# Fitting a nanobody to an acidic surface of a Fis-like protein

How can a binder grip a surface where negative charges lie beside hydrophobic side chains? Covering nonpolar groups generally helps, but burying a carboxylate is costly unless something replaces the water around it. This site on a putative Fis-like DNA-binding protein from Cellvibrionales, made of helices and an acidic loop, poses that problem.

Target sequence: MRGEIGSVTTNTKGALKTAAEDAIRQFIETLDGEETSEFYNLVLAEVEEPLLRVVMEYTANNQSRAAAMLGLNRGTLRKKLRQYNLL

Starting nanobody: QVQLAESGGGLVQAGGSLRLSCAASGRTDSIVREGWFRQAPGKERDFVAGIIIAIGLTYYADSVKGRFTITRDNYKNTLYLQMDSLKPEDTAVYYCKGIFYDSSISRYQKVWGQGTLVTVSS

Predicted complex (target, then binder):
Amino acid sequence: MRGEIGSVTTNTKGALKTAAEDAIRQFIETLDGEETSEFYNLVLAEVEEPLLRVVMEYTANNQSRAAAMLGLNRGTLRKKLRQYNLL
Amino acid sequence: QVQLAESGGGLVQAGGSLRLSCAASGRTDSIVREGWFRQAPGKERDFVAGIIIAIGLTYYADSVKGRFTITRDNYKNTLYLQMDSLKPEDTAVYYCKGIFYDSSISRYQKVWGQGTLVTVSS
Repeated sequence: MRGEIGSVTTNTKGALKTAAEDAIRQFIETLDGEETSEFYNLVLAEVEEPLLRVVMEYTANNQSRAAAMLGLNRGTLRKKLRQYNLL
Repeated sequence: QVQLAESGGGLVQAGGSLRLSCAASGRTDSIVREGWFRQAPGKERDFVAGIIIAIGLTYYADSVKGRFTITRDNYKNTLYLQMDSLKPEDTAVYYCKGIFYDSSISRYQKVWGQGTLVTVSS
């Protein structure tokens, strides 16, 4: 099985992890000496917005179902939705 | 696809204030991050301040914290840098920078403005 080859690649990550890693590498290429103390928040915002958008679509805009699916309480979900203008 | 144009530079005495603007045009809805950089004569270009547009998060180089404020008018697609308590060492050409997503090649790209000169006299 995969134990032998390096294919290692072994890229045991799924498509989502691979796409996220590629996007993060692109972001790093654009820094040009920008302070990176906020990079965590940058990456989270770029991922969190599409996550919320897709889950709201999947749940037909049912905030209770979306919150349950995401593992968030409804107040937290509403705050994030408002932050991204998804309400 | 995106163009940036700075304005508002000029000559000001130490302790004074100045406000820079950076107007974005083109596919402005694709811009995800913007910032200000500056380059003093003979020096490398240094980071000044940035903003993550989706969440309005701002961040600053230590040398300007408390004196400079970055803001963005999302309806006009215009970035601002309010510079207060200016010092001679703030003299530089100030550039705005944008990071946008180019869907035609599925990559983030950067764009720079042409720069605006700020001179702070003592």

All structures and binding effects here are computed, and however plausible they seem, none has been measured. Residues are numbered sequentially along each chain, without an antibody numbering scheme. Every edit is to the binder, mostly in its three binding loops, CDR1 to CDR3. Each mutant is built from and compared with the baseline, the best design so far.

## CDR1 and CDR2 against the helices

What does V32L, in CDR1, do to binding?

Prediction: Computed binding is essentially unchanged. Leucine rests against target Glu46 just as valine does, so its extra carbon finds no new partner. The starting design remains the baseline.

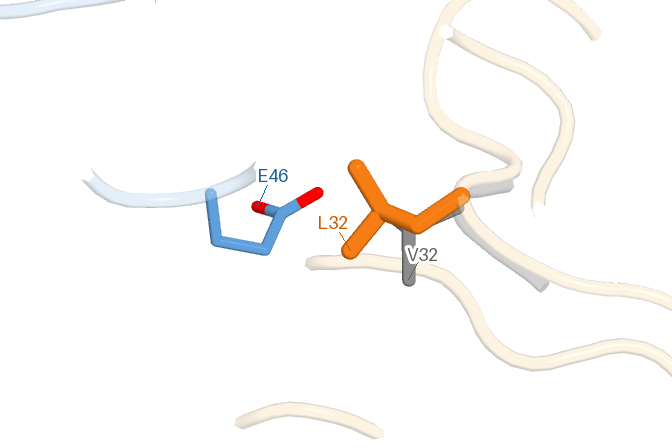
V32L beside target Glu46, with the old side chain gray, the new one orange and target residues blue. Only one of the repeated predictions is pictured each time, with dashes for its possible hydrogen bonds; some don't hold up in repeat predictions, and the text doesn't count them.

How does I52K, in CDR2, compare?

Prediction: The calculation has no clear preference, and Ile52 stays. Lysine keeps isoleucine's contact with target Leu42 and adds a salt bridge to target Glu46. The cost of stripping water from the charges may cancel the benefit of pairing them.

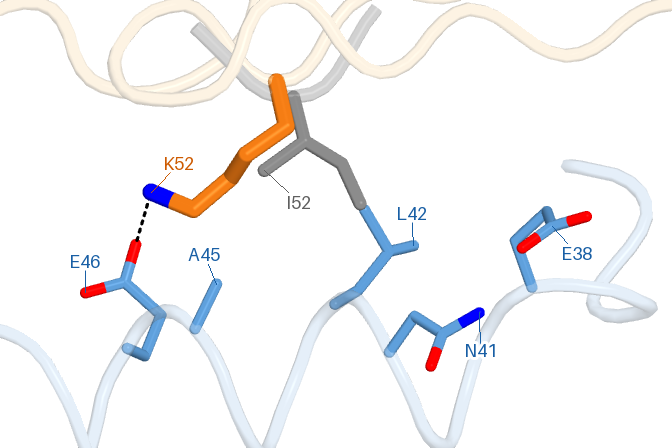
I52K with target Leu42 and Glu46.

## CDR3 and the CDR2 contact patch

What follows from Y108E, in CDR3?

Prediction: This mutant is predicted to bind worse. Binder Tyr108 lies against target Gln26 and Phe27, hydrogen bonding to Gln26 through its backbone and also to target Glu46. Glutamate yields no reliable model of the complex, plausibly because it removes the ring and brings negative charge to an acidic surface.

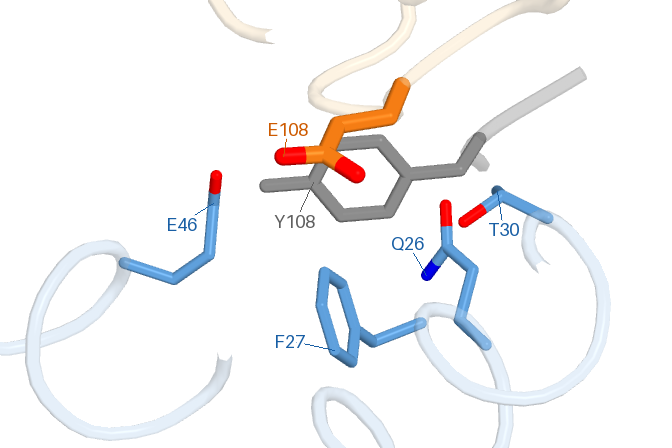
Y108E with target Gln26, Phe27 and Glu46.

What is the effect of I55T+Y59R+K97R, spanning CDR2 and CDR3?

Prediction: There is no appreciable computed change, so the baseline stands. Thr55 keeps isoleucine's contacts with target Gln83 and Tyr84 but loses Ala45. Arg59 trades tyrosine's hydrogen bond to target Glu34 for a salt bridge to Glu38. Arg97 still pairs with target Glu34 but gives up lysine's links to Asp32 and the backbone of Thr30 and Leu31. Individual gains and losses could be masking one another.

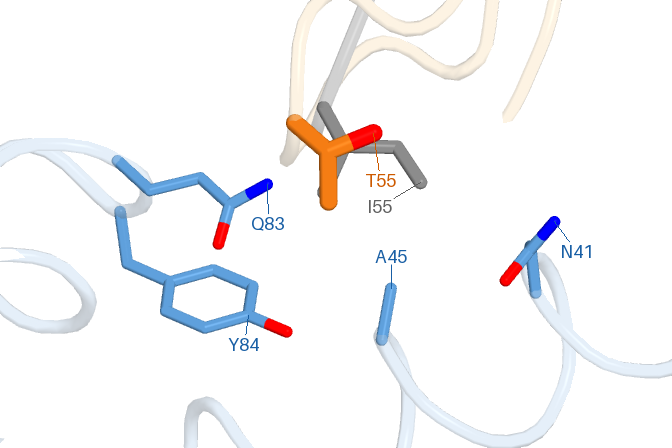
I55T with target Ala45, Gln83 and Tyr84.

What happens when I55G removes a CDR2 side chain?

Prediction: Computed binding holds about level, and the edit is not kept. Isoleucine covers target Ala45, Gln83 and Tyr84, whereas glycine only grazes the latter two. Binder Ala54 picks up target Glu49, which may compensate, or this patch may simply contribute little.

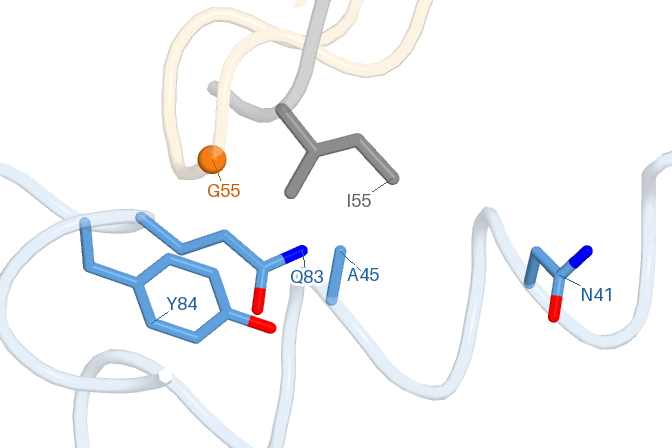
I55G with target Ala45, Gln83 and Tyr84.

How does R107L+Y108L+K110G, all in CDR3, fare?

Prediction: The calculation disfavors it. The edits remove the salt bridges from binder Arg107 to target Glu29 and from binder Lys110 to target Asp32, along with the ring against target Phe27. No dependable binding arrangement emerges, and the loss cannot be assigned to one edit.

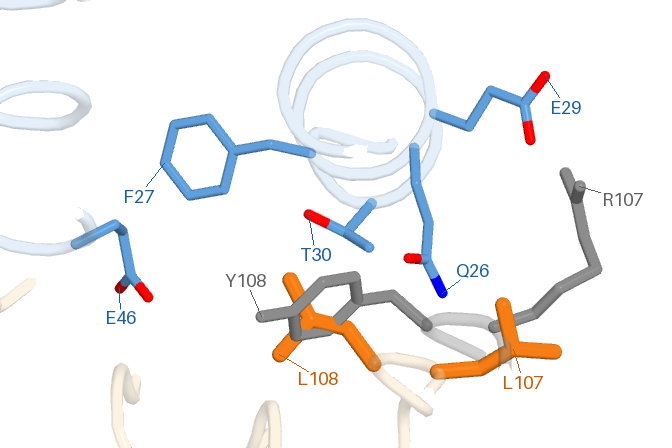
Y108L and R107L with target Gln26, Phe27 and Glu29.

What does R33N+A54K+I99K, with an edit in each CDR, do?

Prediction: The result is a large predicted loss. In the baseline, binder Arg33 hydrogen bonds to target Thr30, pairs with Glu34 and leans on Leu42. Binder Ile99 also touches Thr30, while binder Ala54 hardly reaches the target. The mutant's placement is uncertain, so losing the arginine is only one possible cause. Still, extra net positive charge evidently does not ensure a fit.

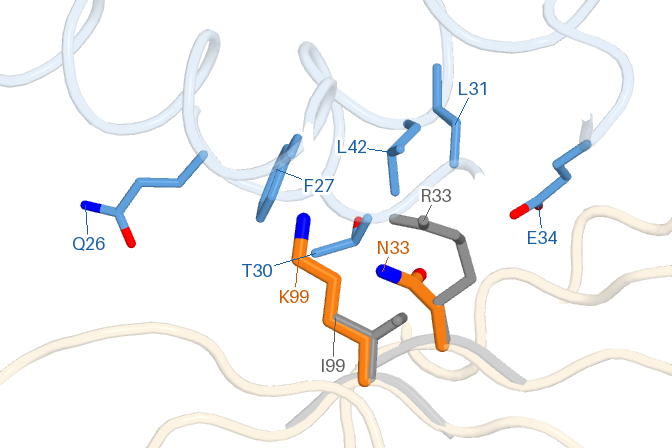
R33N and I99K, laid onto the earlier design's pose, with target Thr30, Glu34 and Leu42.

What about Y108S, in CDR3?

Prediction: Computed binding goes down. Serine has a hydroxyl but lacks the reach and broad face that tyrosine offers target Gln26 and Phe27, and the complex cannot be modelled with confidence. Since serine is neutral, charge repulsion cannot be the whole explanation for losses at this position.

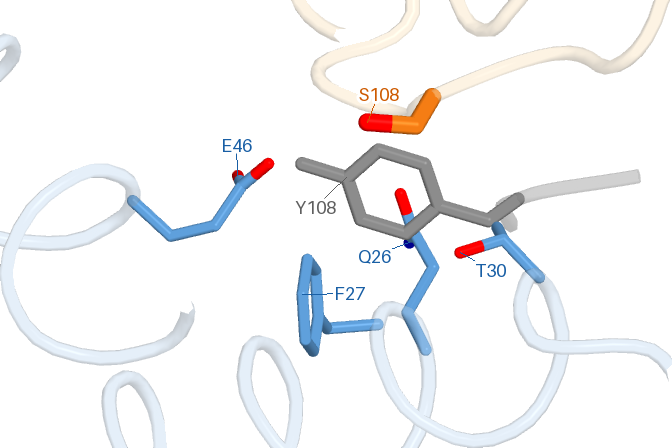
Y108S with target Gln26, Phe27 and Glu46.

## The Phe27 surface and the acidic loop

How does V32I, in CDR1, affect the complex?

Prediction: It is predicted to stabilize the complex and becomes the baseline. Isoleucine keeps valine's contact with target Glu46 and also reaches Phe27, while binder Ile52 gains target Asn41. Leucine is the same size and brings no predicted gain, which suggests that shape matters: isoleucine keeps valine's branch near the backbone and extends one arm.

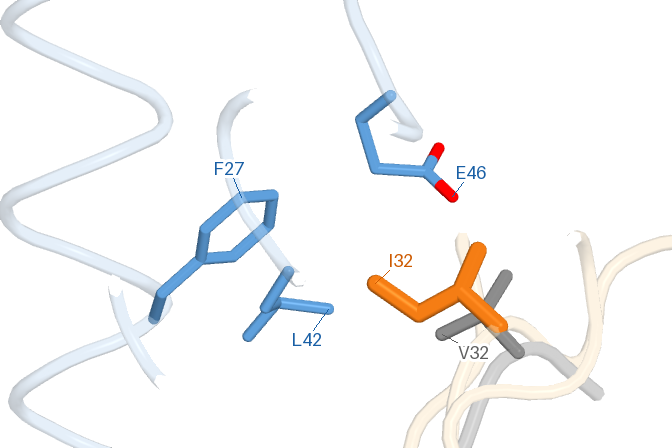
V32I with target Phe27, Leu42 and Glu46.

What does K97R do by itself in CDR3?

Prediction: The calculation rates it about equal, so Lys97 stays. In this baseline, lysine pairs with target Asp32 and hydrogen bonds to the backbone of Thr30 and Leu31. Arginine pairs with Glu34 instead and keeps only the Thr30 bond. Either cation appears to suit the loop.

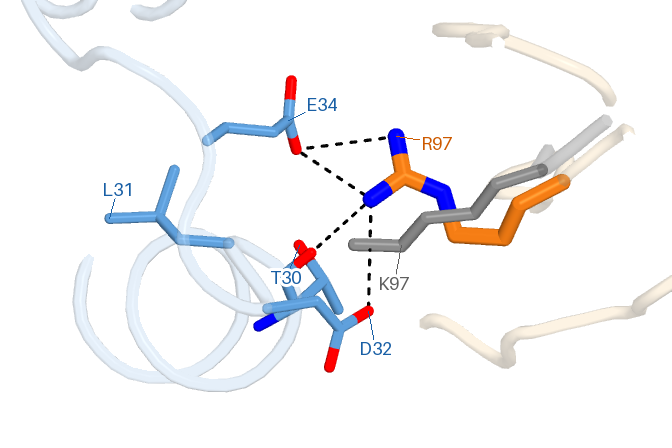
K97R with target Thr30, Leu31, Asp32 and Glu34.

And A54S+K97R+K110A, across CDR2 and CDR3?

Prediction: This combination gives a predicted gain, and all three edits join V32I in the baseline. Ser54 touches target Tyr84, as alanine does. Arg97 switches the salt bridge from target Asp32 to Glu34 while keeping both backbone hydrogen bonds. Ala110 gives up lysine's bridge to Asp32 and makes no lasting contact. K97R alone is neutral, so the gain probably involves the other edits, but the contacts do not show how.

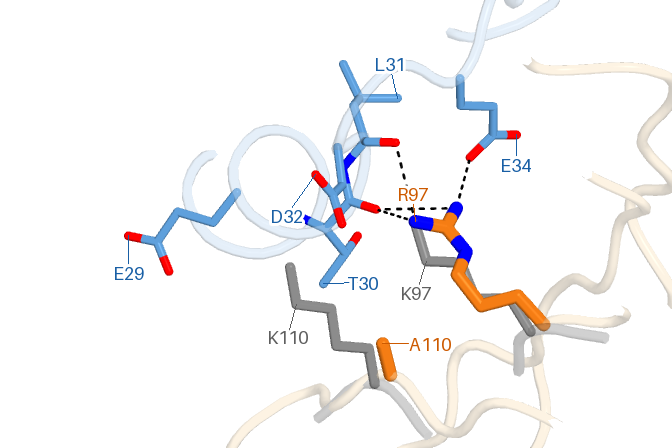
K97R and K110A with target Thr30, Leu31, Asp32 and Glu34.

What comes of Y59E, in CDR2?

Prediction: It is predicted to destabilize the complex. Tyrosine hydrogen bonds to target Glu34 and lies along Glu34, Thr36 and Glu38. Glutamate finds hydrogen bonds to Thr36 and Ser37 but loses Glu34, and binder Arg33 and Arg97 lose their hydrogen bonds to target Thr30. Placing a carboxylate among the loop's own probably costs more than the new bonds repay.

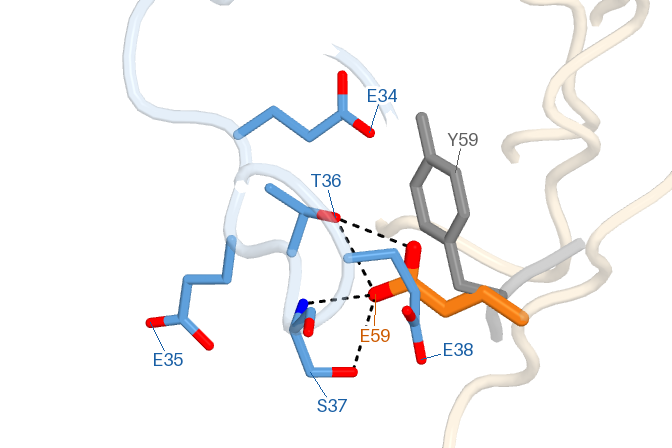
Y59E with target Glu34, Thr36, Ser37 and Glu38.

## Side chains along the helical face

How does the calculation treat S54Y, in CDR2?

Prediction: The mutant is disfavored. Tyrosine keeps serine's contact with target Tyr84 and adds Glu49, so lost contact does not explain the result. The ring may crowd this spot or shield the carboxylate from water.

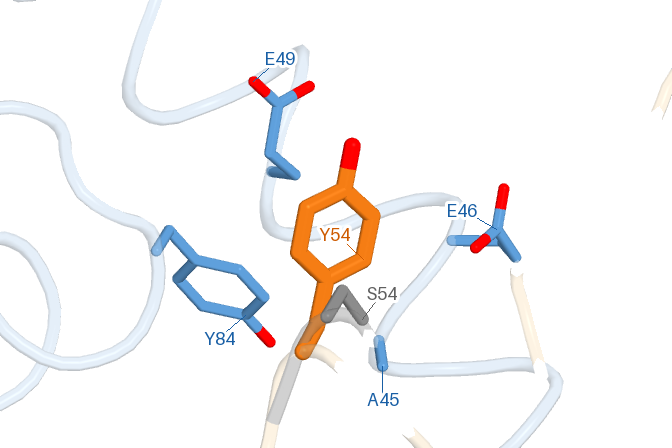
S54Y with target Glu49 and Tyr84.

What does Y108E do in the present baseline?

Prediction: Computed binding drops sharply. Tyr108 here has no hydrogen bond to target Glu46, but it still covers Gln26 and Phe27 and bonds to Gln26 through its backbone. Glutamate again leaves no trustworthy placement, pointing to the ring's packing as the likely need.

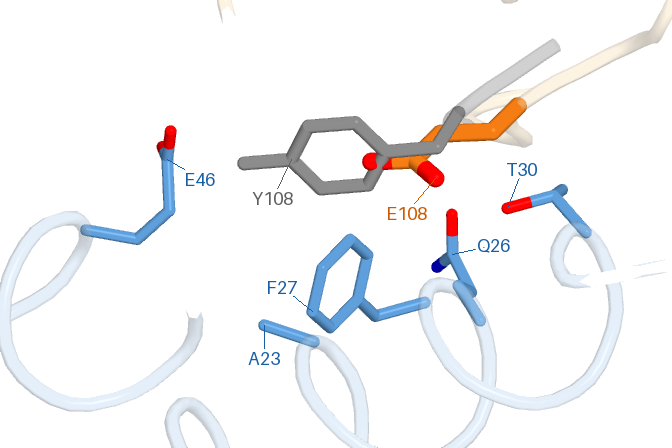
Y108E with target Gln26, Phe27 and Thr30.

What is the effect of R107W, in CDR3?

Prediction: The mutant is predicted to bind far worse. Tryptophan touches target Gln26, as arginine does, but cannot form the salt bridge to Glu29. Binder Ile52 also loses target Asn41, and binder Arg97 its bond to the backbone of target Leu31. The charge pair may help hold the wider interface in position.

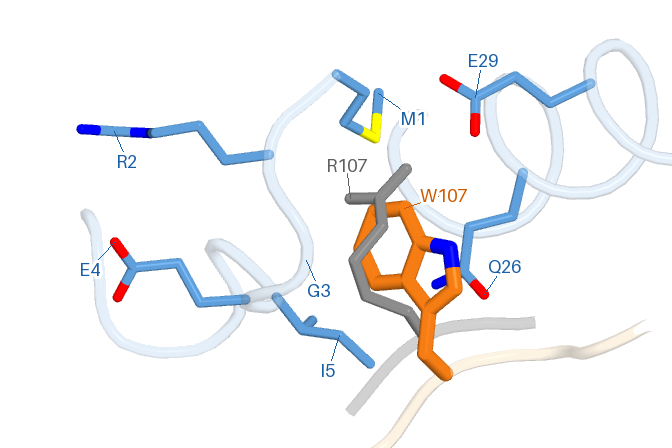
R107W with target Gln26 and Glu29.

How does I32R, in CDR1, turn out?

Prediction: It brings a predicted loss. Arginine forms a salt bridge to target Glu46 but abandons isoleucine's contact with Phe27. A compact hydrophobic side chain seems to serve this spot better than a long charged one, even beside a glutamate.

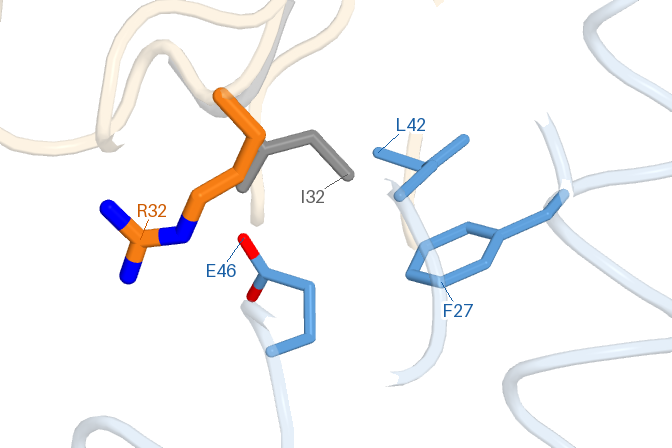
I32R with target Phe27 and Glu46.

What does I52V change in CDR2?

Prediction: Computed binding falls. Isoleucine touches target Asn41 and Leu42, while the shorter valine reaches only Leu42. A new salt bridge from binder framework Arg45 to target Asp32 does not make up the difference. Given that lysine is tolerated in the starting design, sufficient length may be what counts.

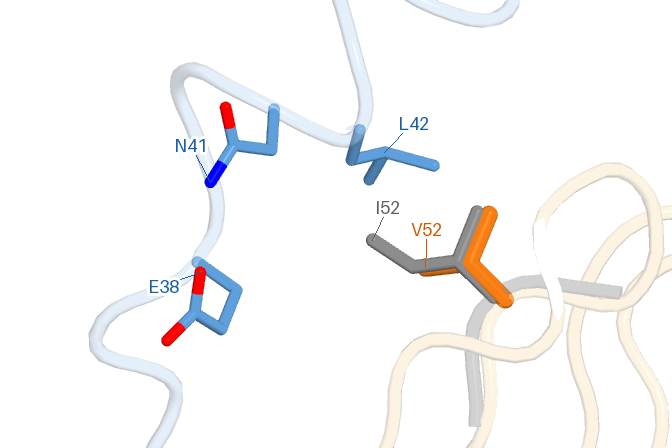
I52V with target Asn41 and Leu42.

What happens with Y108L alone, in CDR3?

Prediction: The calculation strongly disfavors it. Leucine preserves the backbone hydrogen bond and packing with target Gln26, but touches Thr30 in place of Phe27. Binder Ile32 also loses target Phe27 and Glu46, and binder Arg33 loses target Leu42. Hydrophobicity alone appears insufficient, and the flat ring may help seat CDR1 as well.

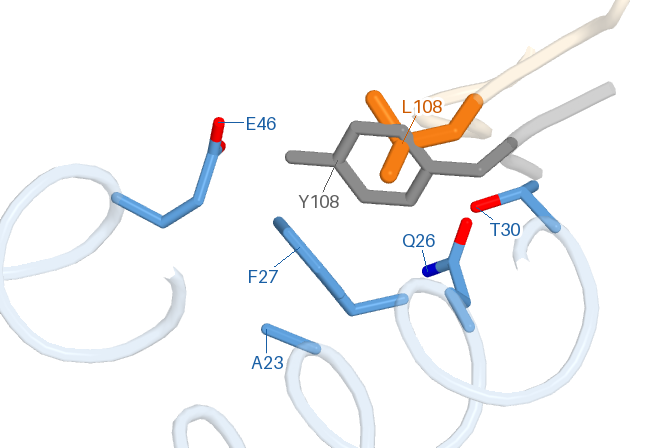
Y108L with target Gln26, Phe27 and Thr30.

What does L57N do in CDR2?

Prediction: The mutant is predicted to bind better and becomes the baseline. Leucine lies against target Glu38 and Asn41. Asparagine lets go of Asn41 but hydrogen bonds to Glu38, and binder Tyr59 gains contact with target Glu35. The amide probably gives the carboxylate a partner where leucine merely covers it.

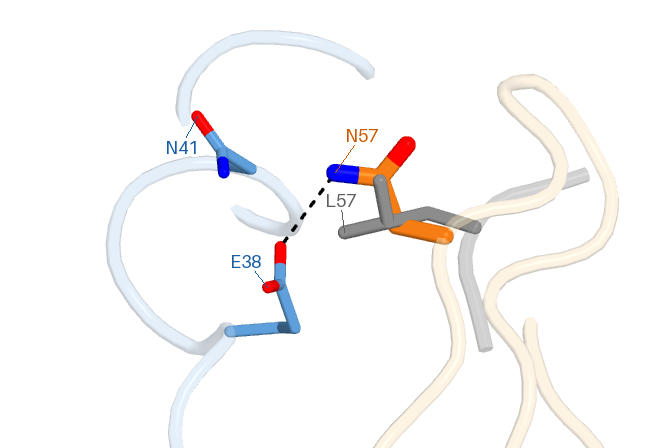
L57N with target Glu38 and Asn41.

## What the target asks of a binder

The best design overall carries V32I+A54S+L57N+K97R+K110A. It is predicted to bind far better than the starting nanobody, and its interface is modelled with confidence.

Final sequence: QVQLAESGGGLVQAGGSLRLSCAASGRTDSIIREGWFRQAPGKERDFVAGIIISIGNTYYADSVKGRFTITRDNYKNTLYLQMDSLKPEDTAVYYCRGIFYDSSISRYQAVWGQGTLVTVSS

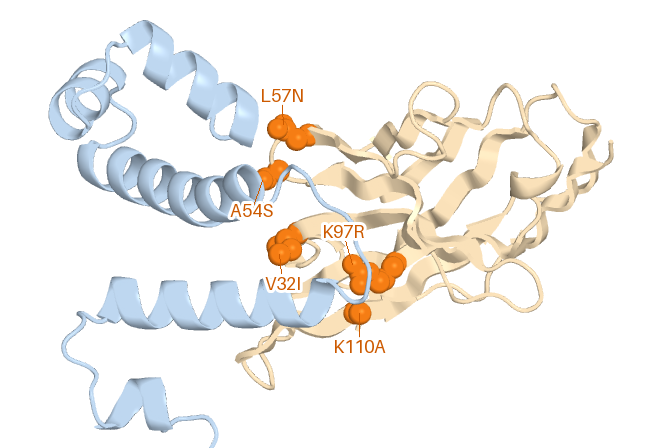
The whole final complex, with the target pale blue, the binder pale orange and side chains that differ from the start as orange spheres.

On the helices, the predictions favor closely fitted packing: the ring of binder Tyr108 against target Gln26 and Phe27, binder Ile32 reaching Phe27, and a side chain at least as long as isoleucine at binder position 52, beside target Leu42. A small residue is preferred at binder position 54, while position 55 is permissive.

For the acidic groups, they favor specific partners. Binder Arg107 pairs with target Glu29, a lysine or arginine at binder position 97 meets the acidic loop, and binder Tyr59 and Asn57 hydrogen bond to target Glu34 and Glu38, respectively. Binder Arg33 stays paired with Glu34, though it is never edited alone, and the salt bridge from binder Lys110 appears dispensable.

The calculations argue against glutamate at binder position 59, against glutamate, serine or leucine in place of Tyr108, and against tyrosine at 54 or tryptophan at 107. They also discourage giving up well-fitted hydrophobic packing merely to add a salt bridge.